# Mutations in a minibinder against an Aquimarina DUF1508 domain-containing protein

The target is a DUF1508 domain-containing protein from Aquimarina, possibly a single domain of it.

Target sequence: MFYIEKDQNDNYVFHLKSDDKHTIASSKPYSDLSAINKEIDYVAQNTNLDRIYERKTTKNGQFYFNILDQELQTAAASQLYNSKAGLENGIKAAKEFAKQHQIKKVF

Starting binder: GPGFDGEPYTLEQFKARVRAALREAGADPAAIEALLRNRPDFVRRALKVINNSDFDSEEELDEVIVQLFTPKLQ

Modelled complex:
């Protein structure tokens, strides 16, 4: 499920969530509602493709993934995981919950 | 490893592969060259994605190239 909210600068941000309390990944800010909706549509339509998930490791040995947009730039970044198994489960959750392509505006 | 041969592509090897795949898919050669000239950053990002992916065949690799690049033509 995708939640769209406004940040403190009146930009739009989406959160891909597994439920109301748990965020899988959060987007960069967008100044335009049409732009963020197009991004959500792209992610939802391509969520089953492993190539949109870029696996990363932090300096502290934690793991995260980026979701890539149509320009192959970062559209969203995941929470941090302490294990590779957690990372892979996070990607699996992103695929599951983005596939439903439901949007909730909270602004 | 990237592609069927297992070795990472260089930028010029990748551009050559992109030309071949898009020509085979029916794209106009002039549009292909314009894309490669005008979108160097996208080409480099696509190269990174391809080099970090595994493919079961050259056909699968070419299908992904066509999928990534066809929307960028003109």
């Amino acid at each position: 499920m995708f939640y769209i909210e406004k940040d403190q600068n009146d930009n739009y941000v989406f959160h891909l969530k597994s439920d109301d309390k748990h965020t899988i990944a959060s987007s960069k800010p967008y100044s335009d509602l049409s732009a963020i909706n197009k991004e959500i549509d792209y992610v939802a339509q391509n969520t089953n493709l492993d190539r949109i998930y870029e696996r990363k490791t932090t300096k502290n040995g934690q793991f995260y993934f980026n979701i890539l947009d149509q320009e192959l730039q970062t559209a969203a970044a995941s929470q941090l995981y302490n294990s590779k198994a957690g990372l892979e489960n996070g990607i699996k959750a992103a695929k599951e919950f983005a596939k439903q392509h439901q949007i909730k505006k909270v602004f | 490893g990237p592609g069927f041969d297992g070795e990472p592509y260089t930028l010029e090897q990748f551009k050559a592969r992109v030309r071949a795949a898009l020509r085979e898919a029916g794209a106009d050669p002039a549009a292909i060259e314009a894309l490669l000239r005008n979108r160097p950053d996208f080409v480099r990002r696509a190269l990174k994605v391809i080099n970090n992916s595994d493919f079961d065949s050259e056909e699968e690799l070419d299908e992904v190239i066509v999928q990534l690049f066809t929307p960028k033509l003109q």

All structures and binding effects here are computed, not measured, and may be mistaken.

(1) The first variant changes binder arginine 45 to histidine. From helix 3, Arg45 forms a salt bridge and a backbone hydrogen bond with target Glu71 and lies against Leu72 and Gln73. The mutation gives a predicted affinity that is severely compromised, and the starting design remains the running best. No reliable binding arrangement emerges, probably because the shorter, mostly neutral histidine cannot reproduce those bonds.

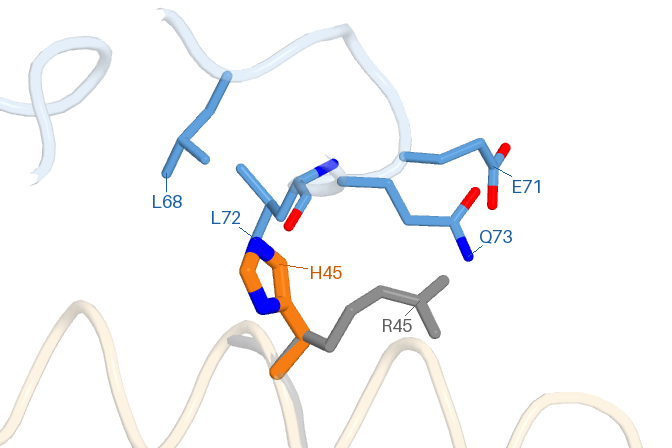
Arginine 45 to histidine, overlaid on the earlier pose, with the old side chain gray, the new one orange, and target Leu68, Glu71, Leu72 and Gln73 blue. Throughout, dashed lines are the polar contacts of just the one model drawn; some don't hold up in repeat predictions, and the text doesn't count them.

(2) Binder asparagine 52, in helix 3 and without a stable target contact, changes to arginine. The interface is predicted to become stronger, and this variant becomes the running best. Arg52 hydrogen-bonds to the backbone of target Arg51 and rests against Glu54. Its length likely brings a hydrogen-bond donor within reach, and its charge suits the nearby glutamate.

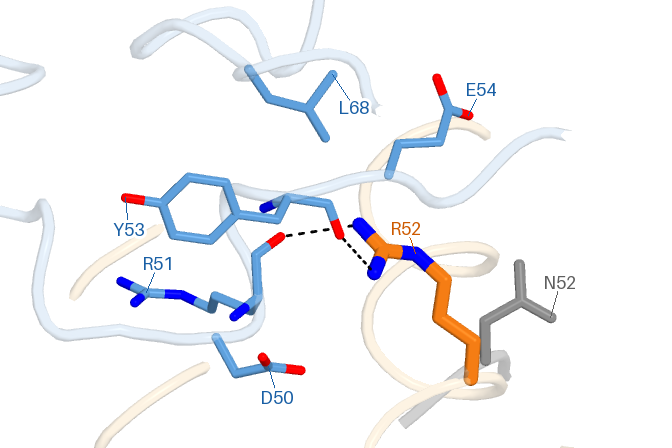
Asparagine 52 to arginine, near target Arg51, Tyr53 and Glu54.

(3) Binder helix 4 takes three mutations: leucine 68 to glutamine, proline 71 to glycine and lysine 72 to tyrosine. Leu68 lies against target Leu72, Pro71 grazes Gln70, and Lys72 bonds to the Gln70 backbone and the Glu71 carboxylate. Predicted affinity declines steeply from the running best. The complex cannot be modelled with confidence. Losing the leucine-to-leucine contact is a plausible cause, but the three effects cannot be separated.

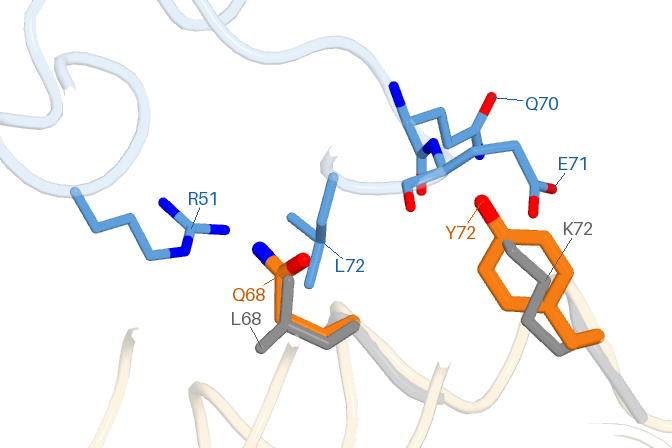
Lysine 72 to tyrosine and leucine 68 to glutamine, overlaid on the earlier pose beside target Arg51, Gln70, Glu71 and Leu72.

(4) This variant changes binder glutamate 24 to alanine, leucine 36 to phenylalanine and arginine 52 to aspartate. The first two, in helices 1 and 2, make no lasting target contact, while Arg52 meets target Arg51 and Glu54. Modelling suggests much poorer binding. The binder's placement becomes uncertain. Aspartate cannot donate the hydrogen bond and may repel Glu54, although the other mutations could also disturb the fold.

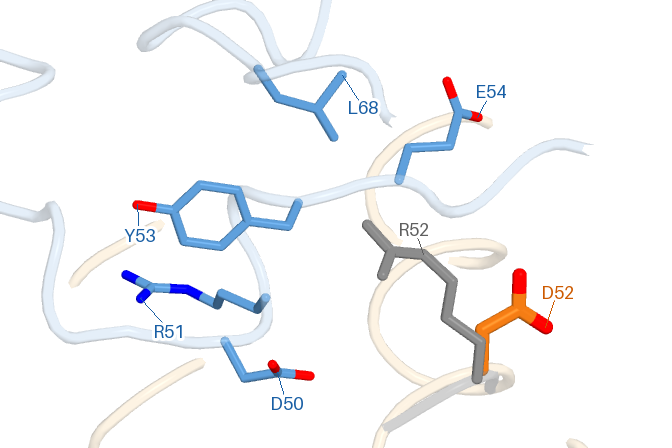
Arginine 52 to aspartate, overlaid on the earlier pose near target Asp50, Arg51 and Glu54.

(5) Binder arginine 52, which bonds to the target Arg51 backbone and touches Glu54, changes to lysine. The resulting affinity is predicted to be compromised. Lys52 holds no persistent contact. Positive charge alone therefore seems insufficient, and the reach and flat guanidinium group of arginine probably matter.

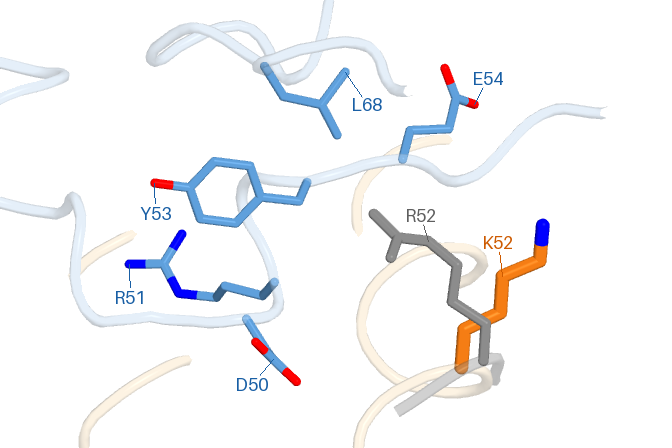
Arginine 52 to lysine, near target Arg51, Tyr53 and Glu54.

(6) In binder helix 4, glutamine 67 changes to glutamate and lysine 72 to methionine. Gln67 hydrogen-bonds to target Arg51, and Lys72 bonds to Gln70 and Glu71. Under these mutations the modelled interface becomes stronger, and both are carried forward. Glu67 forms a salt bridge with Arg51, while Met72 gives up lysine's polar bonds and lies along Gln70 and Glu71. The new charge pair, the nonpolar contact or both may account for the gain.

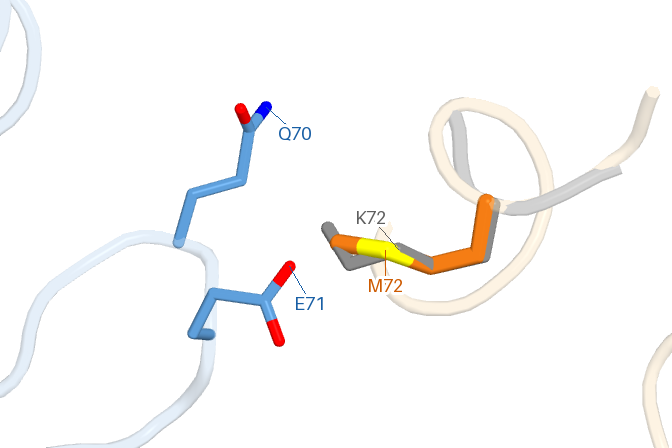
Lysine 72 to methionine, beside target Gln70 and Glu71.

(7) The same binder helix takes valine 64 to leucine, glutamate 67 to alanine and methionine 72 to leucine. Val64 brushes target Arg51, Glu67 pairs with it, and Met72 covers Gln70 and Glu71. The prediction is a large decline from the running best. Leu64 now sits against Arg51, but Ala67 loses contact and Leu72 only skims Glu71. The added contact apparently cannot offset these losses.

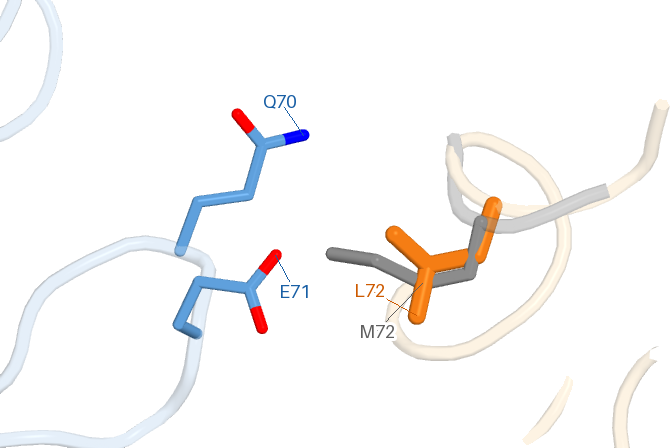
Methionine 72 to leucine, beside target Gln70 and Glu71.

(8) Binder glutamate 67, the partner of target Arg51, changes to tyrosine, and methionine 72, which lies along Gln70 and Glu71, changes to serine. The computation suggests far poorer binding. No dependable pose is found. Tyrosine lacks the charge for a salt bridge and serine offers little contact surface, so either could be responsible.

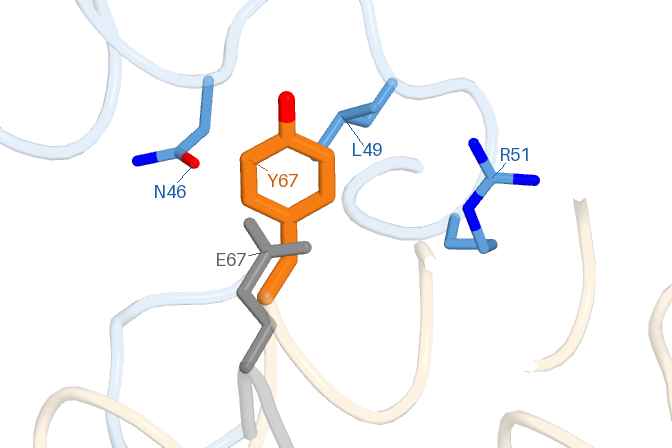
Glutamate 67 to tyrosine, near target Asn46, Leu49 and Arg51.

(9) This variant changes binder phenylalanine 4 to valine, valine 18 to alanine and lysine 48 to arginine. Phe4 in a loop and Val18 in helix 1 do not engage the target, whereas Lys48 in helix 3 forms a salt bridge with target Glu54. Together they give an expected affinity that is compromised. Arg48 only grazes Glu54, and the other two still make no contact. The lost bridge may explain the result, as may looser packing within the binder.

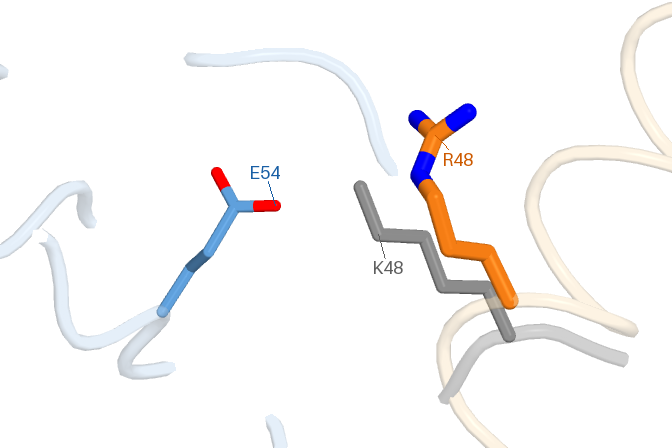
Lysine 48 to arginine, beside target Glu54.

(10) Binder arginine 52 changes to asparagine, glutamate 67 to methionine and methionine 72 to leucine. The first two bond to the backbone and side chain of target Arg51, respectively, and Met72 contacts Gln70 and Glu71. The interface is predicted to become much weaker. The variant has no well-defined position on the target, plausibly because both bonds to Arg51 are removed at once, though the change at 72 may contribute.

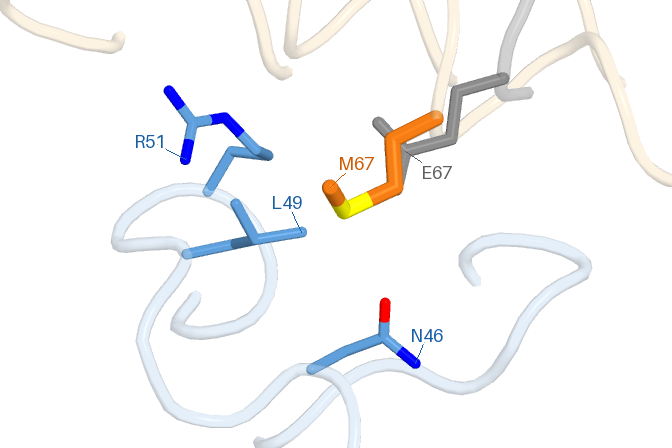
Glutamate 67 to methionine, near target Asn46, Leu49 and Arg51.

(11) Binder arginine 39, a loop residue in a salt bridge with target Glu71, changes to asparagine. Computed affinity falls far below that of the running best. The pose is no longer reliable. Asparagine is short and neutral, and the result implies that Arg39 is needed even with binder Arg45 available to pair with the same glutamate.

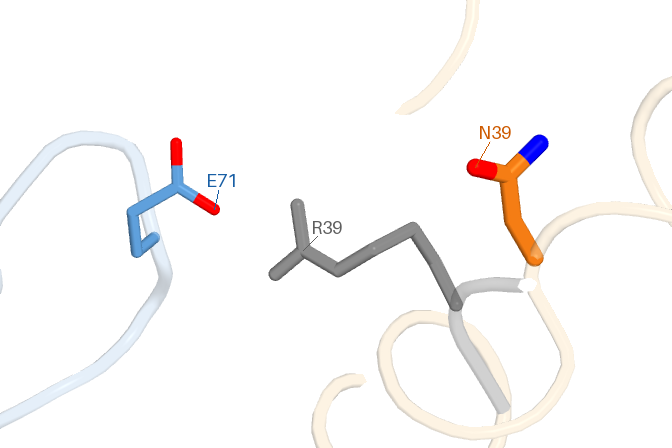
Arginine 39 to asparagine, beside target Glu71.

(12) This variant changes binder phenylalanine 4 to leucine, aspartate 41 to glycine and serine 53 to leucine. Phe4 and Asp41, the latter in helix 3, have no stable target contact, and Ser53, in the loop after that helix, lightly touches target Arg51. Modelling suggests better binding, and all three enter the running best. Only Leu53 gains a contact, settling against Arg51, whose long aliphatic stem can suit a nonpolar neighbour. Indirect effects of the other two remain possible.

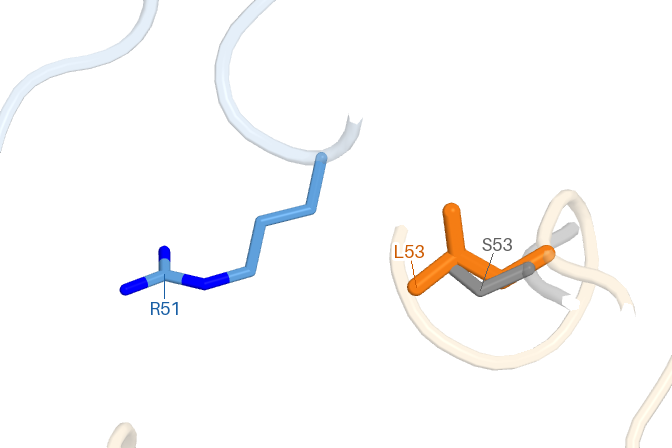
Serine 53 to leucine, beside target Arg51.

(13) Binder leucine 53, which rests on target Arg51, changes to glutamine. The mutation is predicted to lower affinity. Gln53 makes only slight contact with Arg51. Binder Val49 and Val64 come to lie against that residue, while binder Arg52 loses its contact with target Glu54. This single change supports the inference that position 53 benefits from a nonpolar side chain.

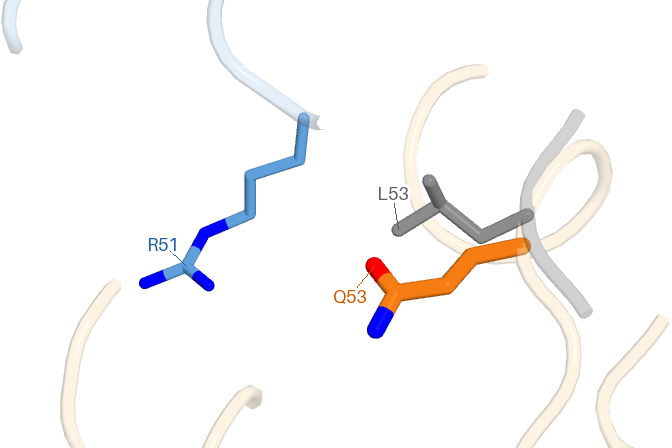
Leucine 53 to glutamine, beside target Arg51.

(14) Binder alanine 46, in helix 3, changes to lysine, and methionine 72 changes to glutamate. Ala46 just reaches target Leu72, and Met72 lies along Gln70 and Glu71. Under these mutations the predicted interface becomes far weaker. No trustworthy arrangement results. Lysine may crowd target Leu72, and the new glutamate may repel target Glu71.

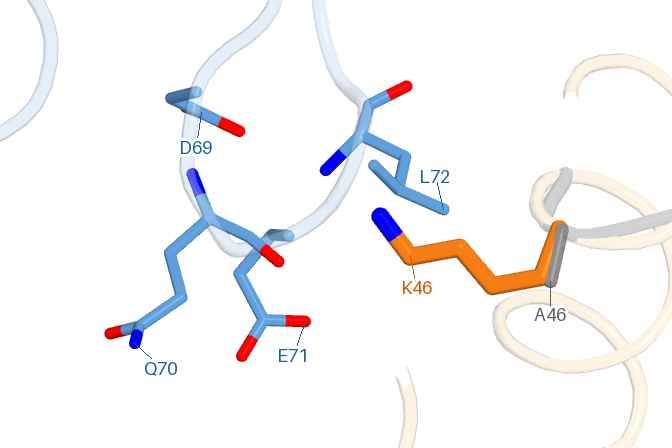
Alanine 46 to lysine, overlaid on the earlier pose near target Gln70, Glu71 and Leu72.

(15) Binder alanine 46, at the edge of target Leu72, changes to methionine. Expected affinity declines sharply from the running best. The binder cannot be placed with confidence. Since an uncharged replacement is so disruptive on its own, limited room is the likely constraint, which also fits the lysine variant.

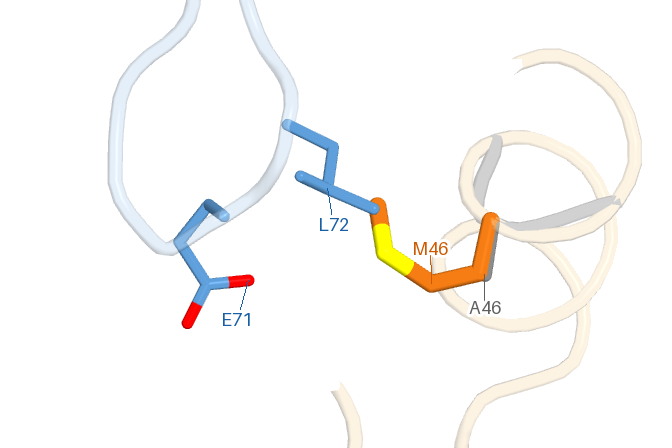
Alanine 46 to methionine, overlaid on the earlier pose beside target Glu71 and Leu72.

(16) Binder arginine 45, which bonds to target Glu71 and contacts Leu72 and Gln73, changes to methionine. The computation suggests much poorer binding. The complex is left without a credible pose. Methionine mimics the nonpolar stem of arginine but lacks its charged tip, so shape contact alone appears inadequate.

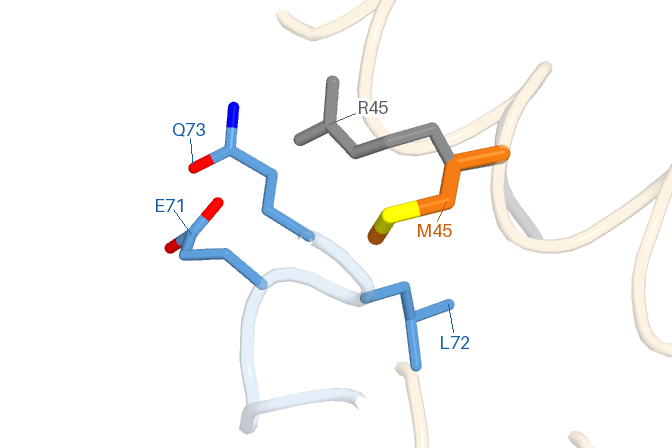
Arginine 45 to methionine, overlaid on the earlier pose beside target Glu71, Leu72 and Gln73.

(17) Binder arginine 45, with the same contacts to target Glu71, Leu72 and Gln73, changes to tyrosine. The predicted affinity is greatly compromised. The binding arrangement is again unresolved. Tyrosine offers bulk and a hydrogen-bond donor but no positive charge. With histidine and methionine, it points to a need for arginine's combined salt bridge and backbone bond.

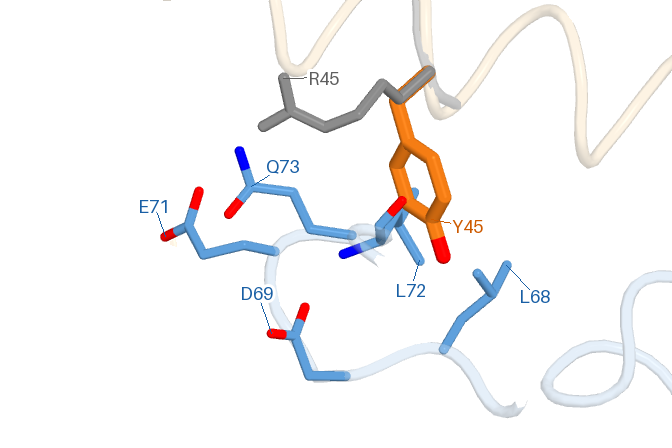
Arginine 45 to tyrosine, overlaid on the earlier pose near target Glu71, Leu72 and Gln73.

(18) Binder arginine 52 changes to tyrosine. In the running best, Arg52 hydrogen-bonds to the backbones of target Arg51 and Tyr53 and touches Glu54. The interface is expected to become weaker. Tyr52 keeps the bond to Arg51 and lies against all three residues, and binder Leu53 gains contact with target Asp50. The broader contact apparently does not compensate for losing the Tyr53 bond and the positive charge near Glu54.

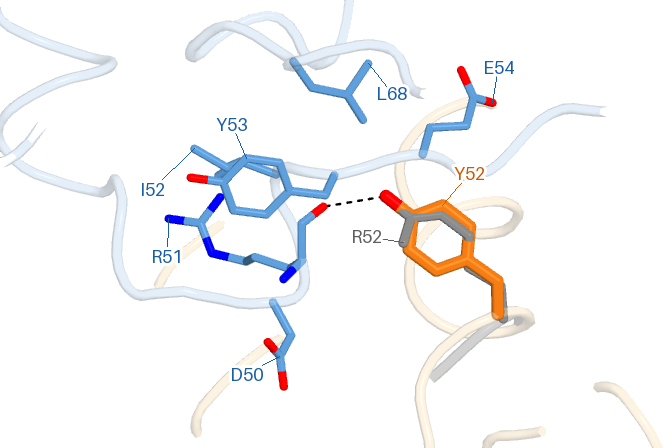
Arginine 52 to tyrosine, near target Asp50, Arg51, Tyr53 and Glu54.

The best design overall is variant 12, which has a confidently modelled interface and is predicted to bind far better than the starting design. It carries phenylalanine 4 to leucine, aspartate 41 to glycine, asparagine 52 to arginine, serine 53 to leucine, glutamine 67 to glutamate and lysine 72 to methionine.

Final binder: GPGLDGEPYTLEQFKARVRAALREAGADPAAIEALLRNRPGFVRRALKVINRLDFDSEEELDEVIVELFTPMLQ

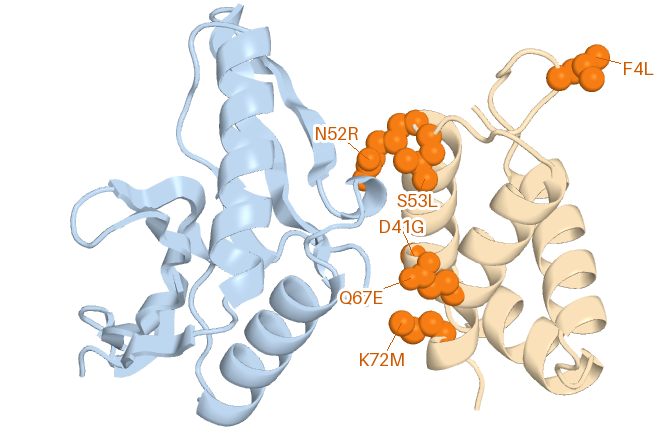
The final complex, with the target pale blue, the binder pale orange and side chains that differ from the start shown as orange spheres.

The predictions favor a binder that holds two neighbouring parts of the target. At the target loop from Gln70 to Gln73, they favor arginines at binder positions 39 and 45, both paired with Glu71. Binder Phe42, Val49 and Leu68 supply nonpolar contact with target Leu72, although none was tested alone. A small residue is preferred at binder position 46, and a long, flexible methionine at 72 is the best-supported choice against target Gln70 and Glu71.

Around target Arg51, the predictions favor complementing each part of that residue: binder Glu67 for its charge, Leu53 and Leu68 for nonpolar contact, and Arg52 for its backbone and that of Tyr53. The support for Glu67 and Met72 comes only from combined mutations. The changes to avoid are removing the charge at binder positions 39, 45 or 67, enlarging position 46, making position 53 polar, and replacing Arg52, even with lysine.